The target was the alcohol dehydrogenase-like N-terminal domain-containing protein from Fusarium oxysporum.

Target sequence: MSNRYRKVVIPRYGDASVLEIVEDTLAAPASGHVQVAPIYAVFSGADINMRRGVYPSQQKPPLTPGYCLVSTVKANGTDSNTFKPGDIVACLTKYDAQAELVNLSQKHLIPVPASLDLQQVTALVLDWSTSLLR

Starting minibinder sequence: MSFRAIIRQLRREAIEYLRRKFGDDEDVISEEGLIRLHMSDDEDGKERRQEILNAFLKFLLEKLAELKKNGKLPANINQ

The two are predicted to dock like this:
Amino acid sequence: MSNRYRKVVIPRYGDASVLEIVEDTLAAPASGHVQVAPIYAVFSGADINMRRGVYPSQQKPPLTPGYCLVSTVKANGTDSNTFKPGDIVACLTKYDAQAELVNLSQKHLIPVPASLDLQQVTALVLDWSTSLLR
Amino acid sequence: MSFRAIIRQLRREAIEYLRRKFGDDEDVISEEGLIRLHMSDDEDGKERRQEILNAFLKFLLEKLAELKKNGKLPANINQ
């Protein structure tokens, strides 16, 4: 029932002193959506650049940073049956991953093979940005 | 081969896979082999971007798991 959670917010461009931890309430996931809990908060140079406003096409503040997530599935929305609670999933989100909970479309989630440990997956995820043209 | 060298190799293979799956169109993957994030911002463009990124991510995770299953993945990720 209660979906209270914390997230990082960039309320305006600036140095690290502008960052805020905000408590909020997350709605239940919609049909075809899944609520996930990120296991790792990935921080990168891209997040620093986003906070400083150097990317020409970026979303304006206020915004929550986080390019990608590796997460545990917490809840399914109506008709969301691709995953089950406890599954480990990954997604390149571009924004919003620096939060305790995120609702995402299930079609955007990739299952993480159980044979991989999370350190291996996280290392792979951190390298993704070198393949992206921003 | 180090863990990071393996990741770089898998990344190159993933880009070639994306070219085969989505075509050689410069609108998707640049001449330098980078995935473009600046496609159309309408709903169709956002969905196509996510489809390409999902294929990229899925390829990498499946290949990494295959290497681990075959005993070819170093335990030390700090390379």

All structures and binding effects described here were predicted by computation, and none was measured experimentally.

The first mutant changed the binder from I to M at position 7, R to N at position 11 and E to D at position 47, and was predicted to come out behind the starting design. In helix 1, R11 had formed a salt bridge with target D127 and hydrogen bonds to T130 and the D127 backbone, all of which the shorter, neutral asparagine lost. D47 in helix 3 gave up a salt bridge with target K107, while M7 still lay against target L124 and D127. The lost polar contacts were the likeliest cost.

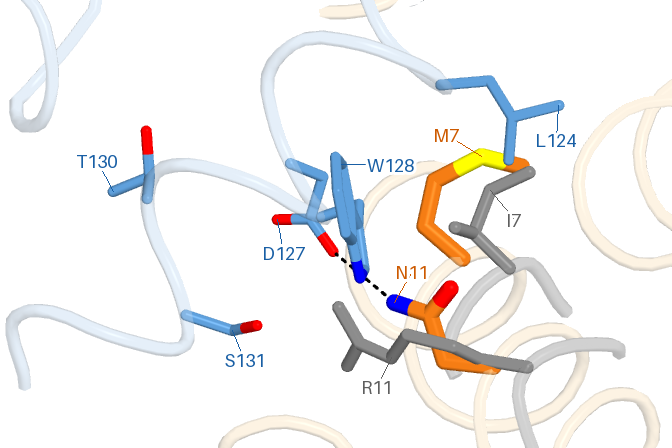
R to N at position 11 and I to M at position 7 near target L124, D127 and T130, with old side chains gray, new ones orange and target residues blue. Throughout, dashed lines are the polar contacts of just the one model drawn; the text goes by what most predictions agree on, which may be fewer bonds.

For F to L at position 3, L to M at position 60 and K to Y at position 68, the predicted direction of binding was downward. Tyrosine still rested on target S115 and L116, but lacked the lysine's salt bridge with D117 and its hydrogen bonds to Q120 and the S115 backbone. Binder residue 3 moved from target Q120 and A123 to L124, and residue 60 from L124 to V125. The whole binder also shifted, making the loss hard to assign.

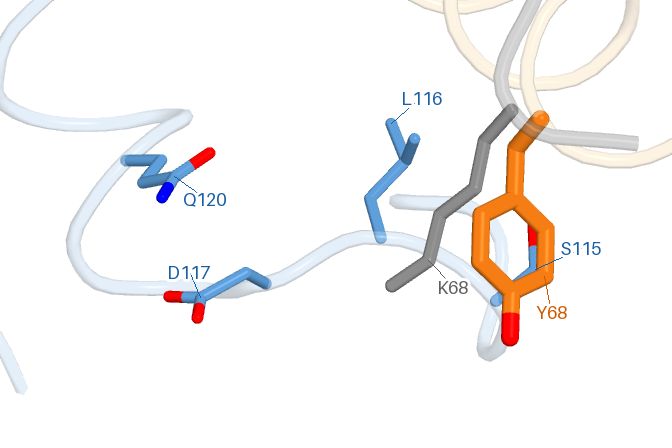
K to Y at position 68, with target S115, L116, D117 and Q120.

Per the model, Q to R at position 50 probably raised affinity. Both side chains, in helix 3, hydrogen-bonded to the backbone of target L92 and lay against H108. Elsewhere, binder L60 gained contact with target W128, while binder E47 and N54 lost their polar links to target K107. These contacts did not clearly explain the gain. The mutant became the incumbent, the design on which further substitutions were made.

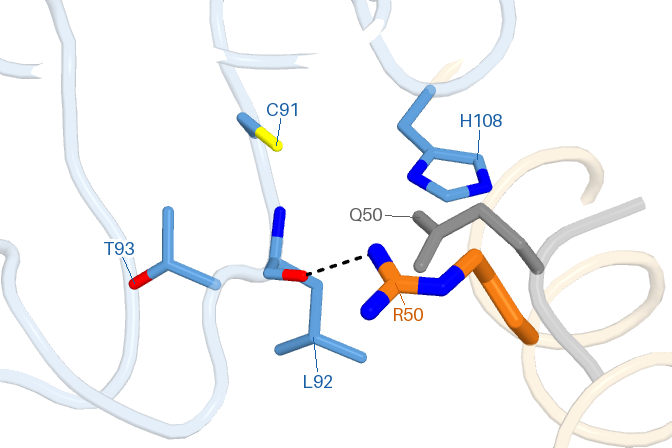
Q to R at position 50, with target L92 and H108.

A mutant with I to K at position 35 and L to M at position 60 was expected to come out ahead of the incumbent. In helix 2, I35 had rested on target L132 and R134; the lysine instead lay along W128 and S131 and hydrogen-bonded to their backbones. Its amine may have suited exposed carbonyls near the end of that target helix. Binder H38 gained hydrogen bonds to the backbones of target Y67 and L92, whereas residue 60 kept target L124 but lost W128. Both substitutions were carried forward, their separate effects unresolved.

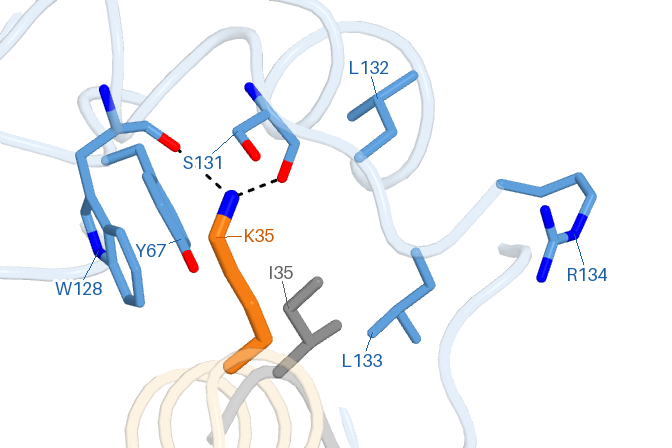
I to K at position 35, with target W128, S131, L132 and R134.

With R to M at position 50 and L to M at position 61, predicted binding moved sharply downward. Binder M50 touched target K107 and H108 but lost the hydrogen bond to the L92 backbone, which a methionine side chain cannot donate. Binder residue 61 kept target P113 and exchanged I110 for V121 and L124. Either the missing bond or the rearranged packing could have been responsible.

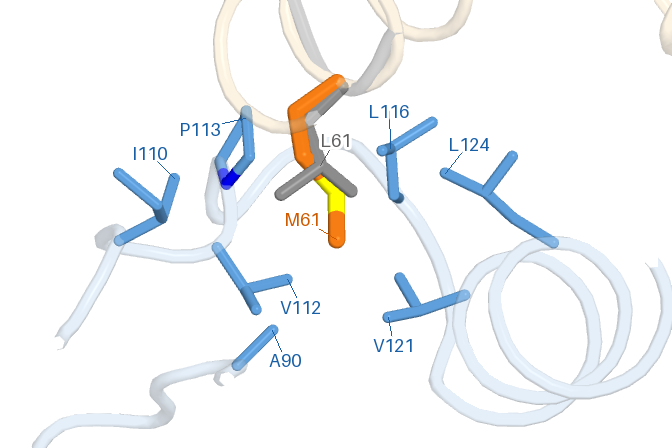
L to M at position 61, with target I110, P113, V121 and L124.

According to the model, R to Y at position 11, D to Q at position 42 and M to F at position 60 probably lowered affinity greatly. Tyrosine lost the arginine's salt bridge with target D127 and its contact with W128, and only grazed S131. Binder residue 42 had little contact to lose, and F60 still met target L124. As in the first mutant, removing the positive charge beside D127 was a plausible cause.

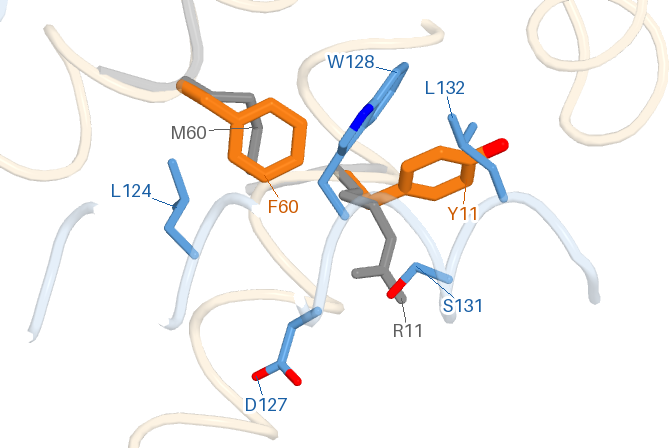
R to Y at position 11 and M to F at position 60, with target L124, D127, W128 and S131.

The substitution N to Q at position 70 was predicted to come out level with the incumbent. Neither amide made lasting contact with the target from this helix 3 site, consistent with a neutral result. The substitution was not kept.

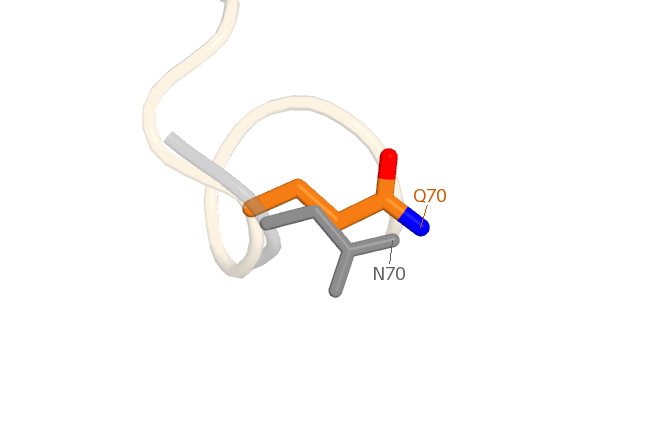
N to Q at position 70, with no target residue near enough to be drawn.

For H to F at position 38, K to W at position 58 and K to T at position 68, computed binding showed no clear movement. Phenylalanine traded the histidine's hydrogen bonds for broader packing across target Y67, L92, T93, K94, W128 and L132. Binder W58 met target I110 as the lysine had, while T68 lost the polar links to target S115, D117 and Q120. Gains and losses may have cancelled, and the incumbent stayed.

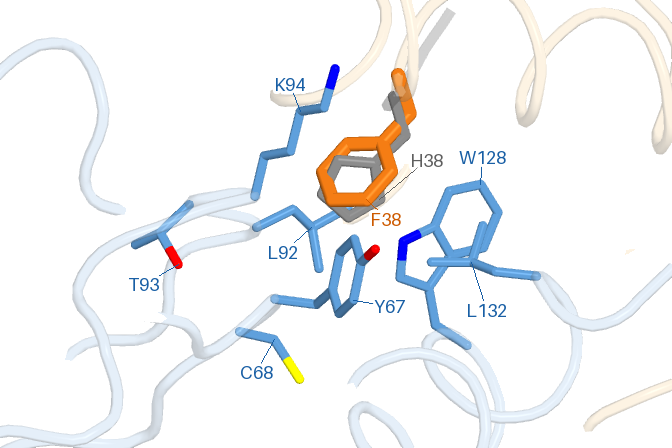
H to F at position 38, with target Y67, L92, K94, W128 and L132.

The model indicated that I to L at position 7, L to I at position 10 and M to E at position 39 probably boosted affinity. Binder M39 had lain among target M50, Y55, Y67 and K94; the glutamate instead formed a salt bridge with target R134, which binder K35 now also touched. L7 added target A123 to its contacts with L124 and D127, and residue 10 remained off the interface. Charge pairing and a closer fit of helix 1 could both have contributed. All three substitutions were carried forward.

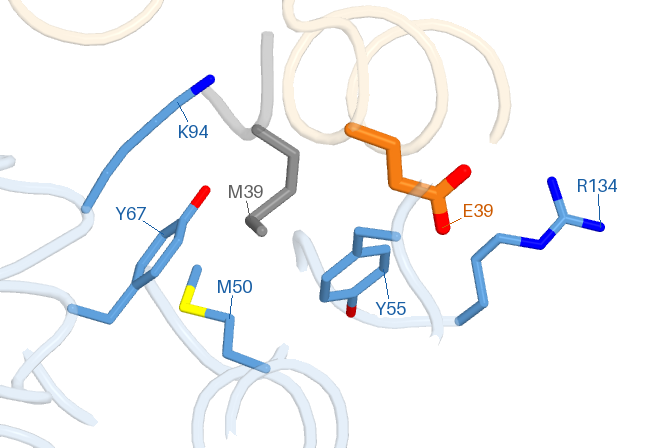
M to E at position 39, with target M50, Y55, Y67, K94 and R134.

A mutant combining D to G at position 27, H to Q at position 38 and L to M at position 64 was expected to fall behind the incumbent. Glutamine preserved the hydrogen bond to target Y67 but not the one to the L132 backbone, and binder E32 lost its salt bridge with target R134. M64 kept the leucine's partners, and loop residue 27 had none before or after. A weaker polar network around helix 2 was one possible explanation.

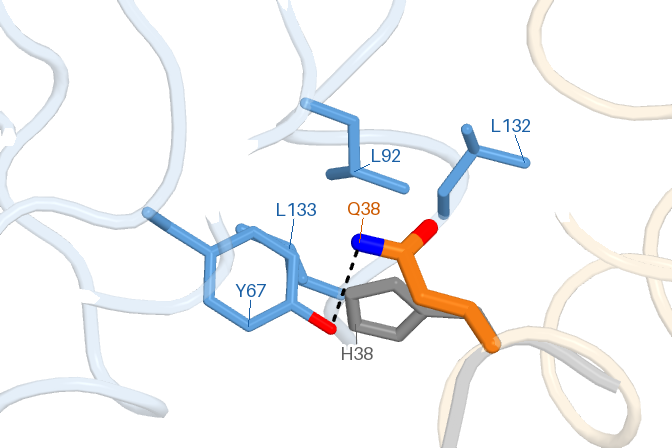
H to Q at position 38, with target Y67, L132 and L133.

With D to N at position 41, predicted binding went neither up nor down. The neutral amide lost this loop residue's salt bridge with target K94 and its contact with S57, while binder H38 gained contact with target L92. That salt bridge therefore appeared dispensable, though the incumbent was retained.

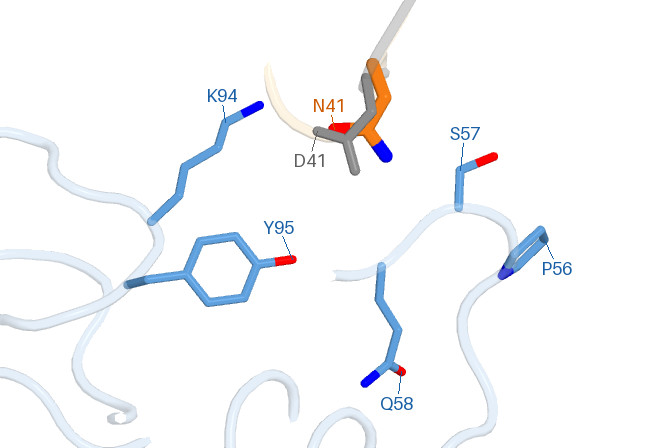
D to N at position 41, with target S57 and K94.

Per the model, L to I at position 7, R to Q at position 50 and L to M at position 64 probably reduced affinity. Binder residues 7 and 64 kept their target partners. Q50 stayed against target H108 but missed the hydrogen bond to the L92 backbone, although glutamine had made it in the starting design. This loss may have mattered, as may that of the salt bridge between binder E32 and target R134.

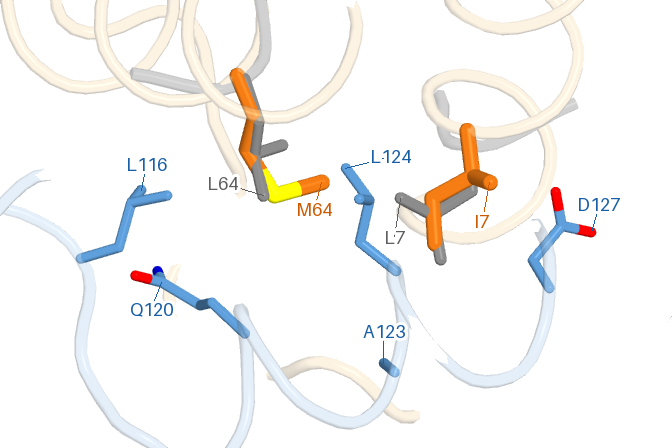
L to M at position 64 and L to I at position 7, with target L116, Q120, A123, L124 and D127.

A mutant with H to L at position 38, R to L at position 50 and F to P at position 56 was predicted to trail the incumbent. The leucines maintained packing, but hydrogen bonds to target Y67 and the backbones of L132 and L92 disappeared, while the backbone of binder L38 gained one to target K94. P56 retained target W128 but lost L132. Proline may also have strained helix 3, since it lacks a backbone amide hydrogen.

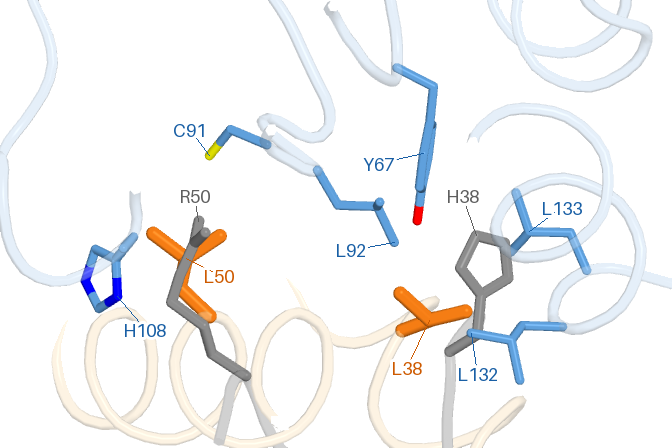
H to L at position 38 and R to L at position 50, with target Y67, L92, H108 and L132.

For F to L at position 3 and F to Y at position 56, the predicted direction was steeply downward. The smaller L3 kept target A123 but no longer reached Q120, and Y56 kept target W128 but lost L132. Binder K35 also moved off target L133 and R134. A hydroxyl may have fitted poorly in the nonpolar site around residue 56, although losing the ring at position 3 could equally have mattered.

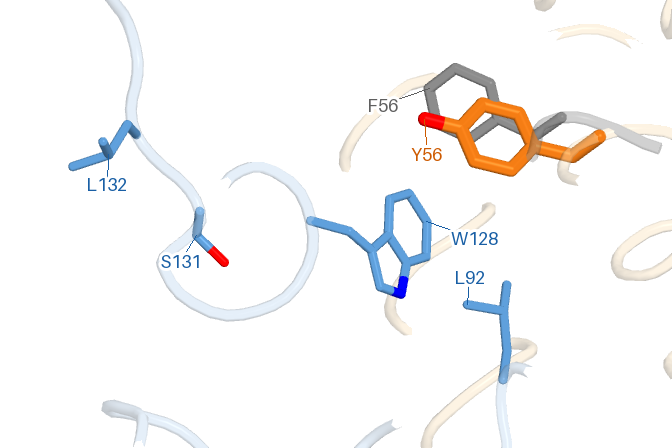
F to Y at position 56, with target L92, W128, S131 and L132.

In the model, D to S at position 41, F to L at position 56 and L to A at position 64 probably caused a large drop in affinity. S41 lost target S57 and K94, L56 lost target L132, and A64 lost target Q120. Because the K94 salt bridge had earlier been removed without evident cost, reduced hydrophobic bulk on helix 3 was the more likely cause.

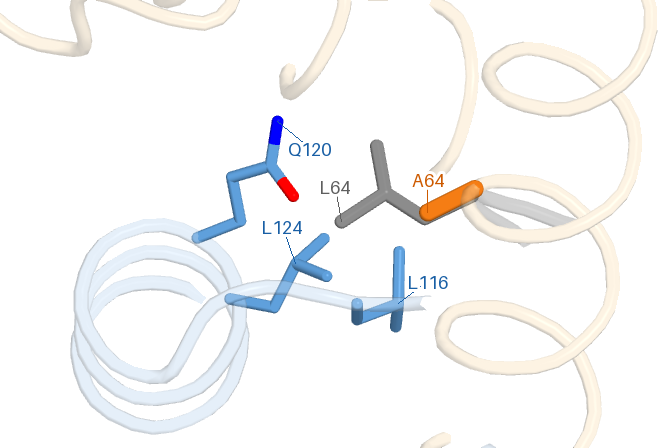
L to A at position 64, with target L116, Q120 and L124.

The substitution L to Q at position 73 was expected to come out far behind the incumbent. This loop leucine had only brushed target Q120, and glutamine made no persistent contact, so direct interactions did not explain the size of the effect. Contacts were lost elsewhere, between binder L7, E32 and H38 and target A123, R134 and Y67, respectively. The leucine may have helped to hold the binder's own shape.

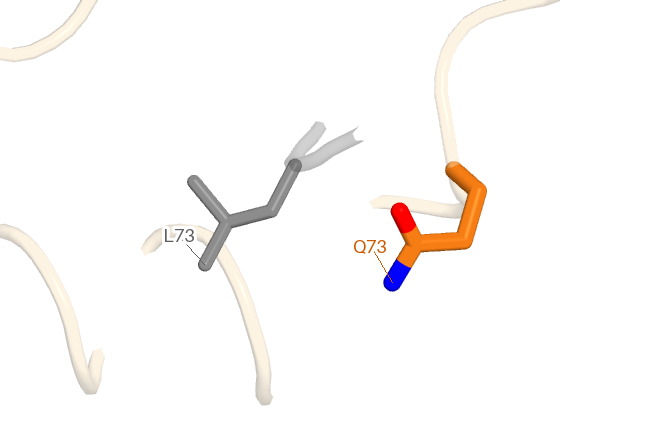
L to Q at position 73, with the old binder overlaid on the new pose and no target residue near enough to be drawn.

With L to S at position 7, computed binding turned strongly downward. Serine hydrogen-bonded to target D127 but surrendered the leucine's packing against A123, L124 and D127, and binder E32 lost its salt bridge with target R134. This single substitution suggested that a small polar group could not replace hydrophobic coverage of that target helix.

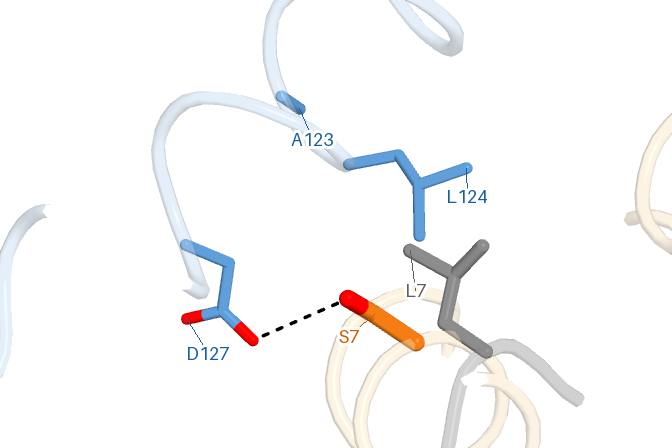
L to S at position 7, with target A123, L124 and D127.

By the model's estimate, M to Q at position 60 probably lowered affinity. Methionine had contacted both target L124 and W128, whereas glutamine retained only L124. The two side chains are similar in length, so placing a polar amide against a hydrophobic surface was the likely penalty.

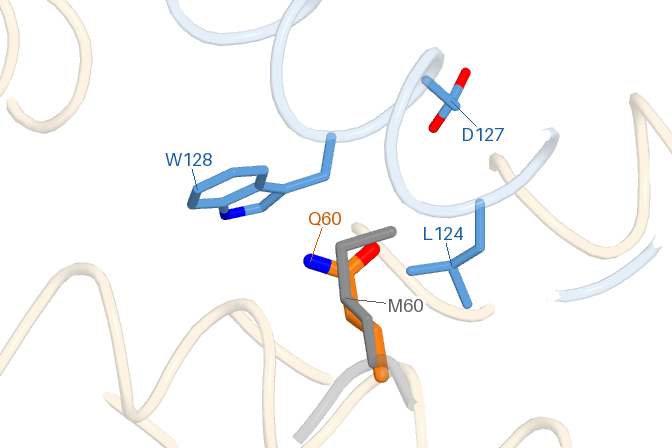
M to Q at position 60, with target L124, D127 and W128.

The best design overall carried I to L at position 7, L to I at position 10, I to K at position 35, M to E at position 39, Q to R at position 50 and L to M at position 60. It was predicted to bind far better than the starting design, and its interface was modelled with confidence.

Final sequence: MSFRAILRQIRREAIEYLRRKFGDDEDVISEEGLKRLHESDDEDGKERRREILNAFLKFMLEKLAELKKNGKLPANINQ

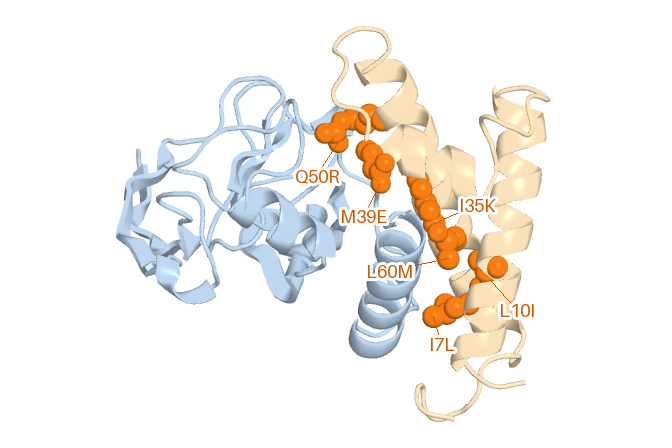
The whole final complex, with the target pale blue, the binder pale orange and side chains that differ from the start as orange spheres.

Taken together, the predictions favored a hydrophobic binder face spanning target I110, P113, L116, A123, L124, W128 and L132. Helix 1 supplied F3 and L7, and helix 3 supplied F56, L57, M60, L61 and L64. Single substitutions supported nonpolar side chains at positions 7 and 60, and at position 73 despite its marginal target contact. Support for phenylalanine at positions 3 and 56 and leucine at positions 61 and 64 came only from combined substitutions.

Around this face, the predictions favored arginine at position 50, beside target H108 and the L92 backbone, the only improvement traced to one substitution. Less directly, they favored binder R11 opposite target D127, K35 along target S131 to R134, and the acidic E32 and E39 opposite target R134. Positions 41 and 70 tolerated conservative changes, while the evidence at positions 38 and 68 was mixed. The changes to avoid, as modelled, were polar side chains at the hydrophobic positions and combinations that removed either arginine or shrank the large nonpolar residues.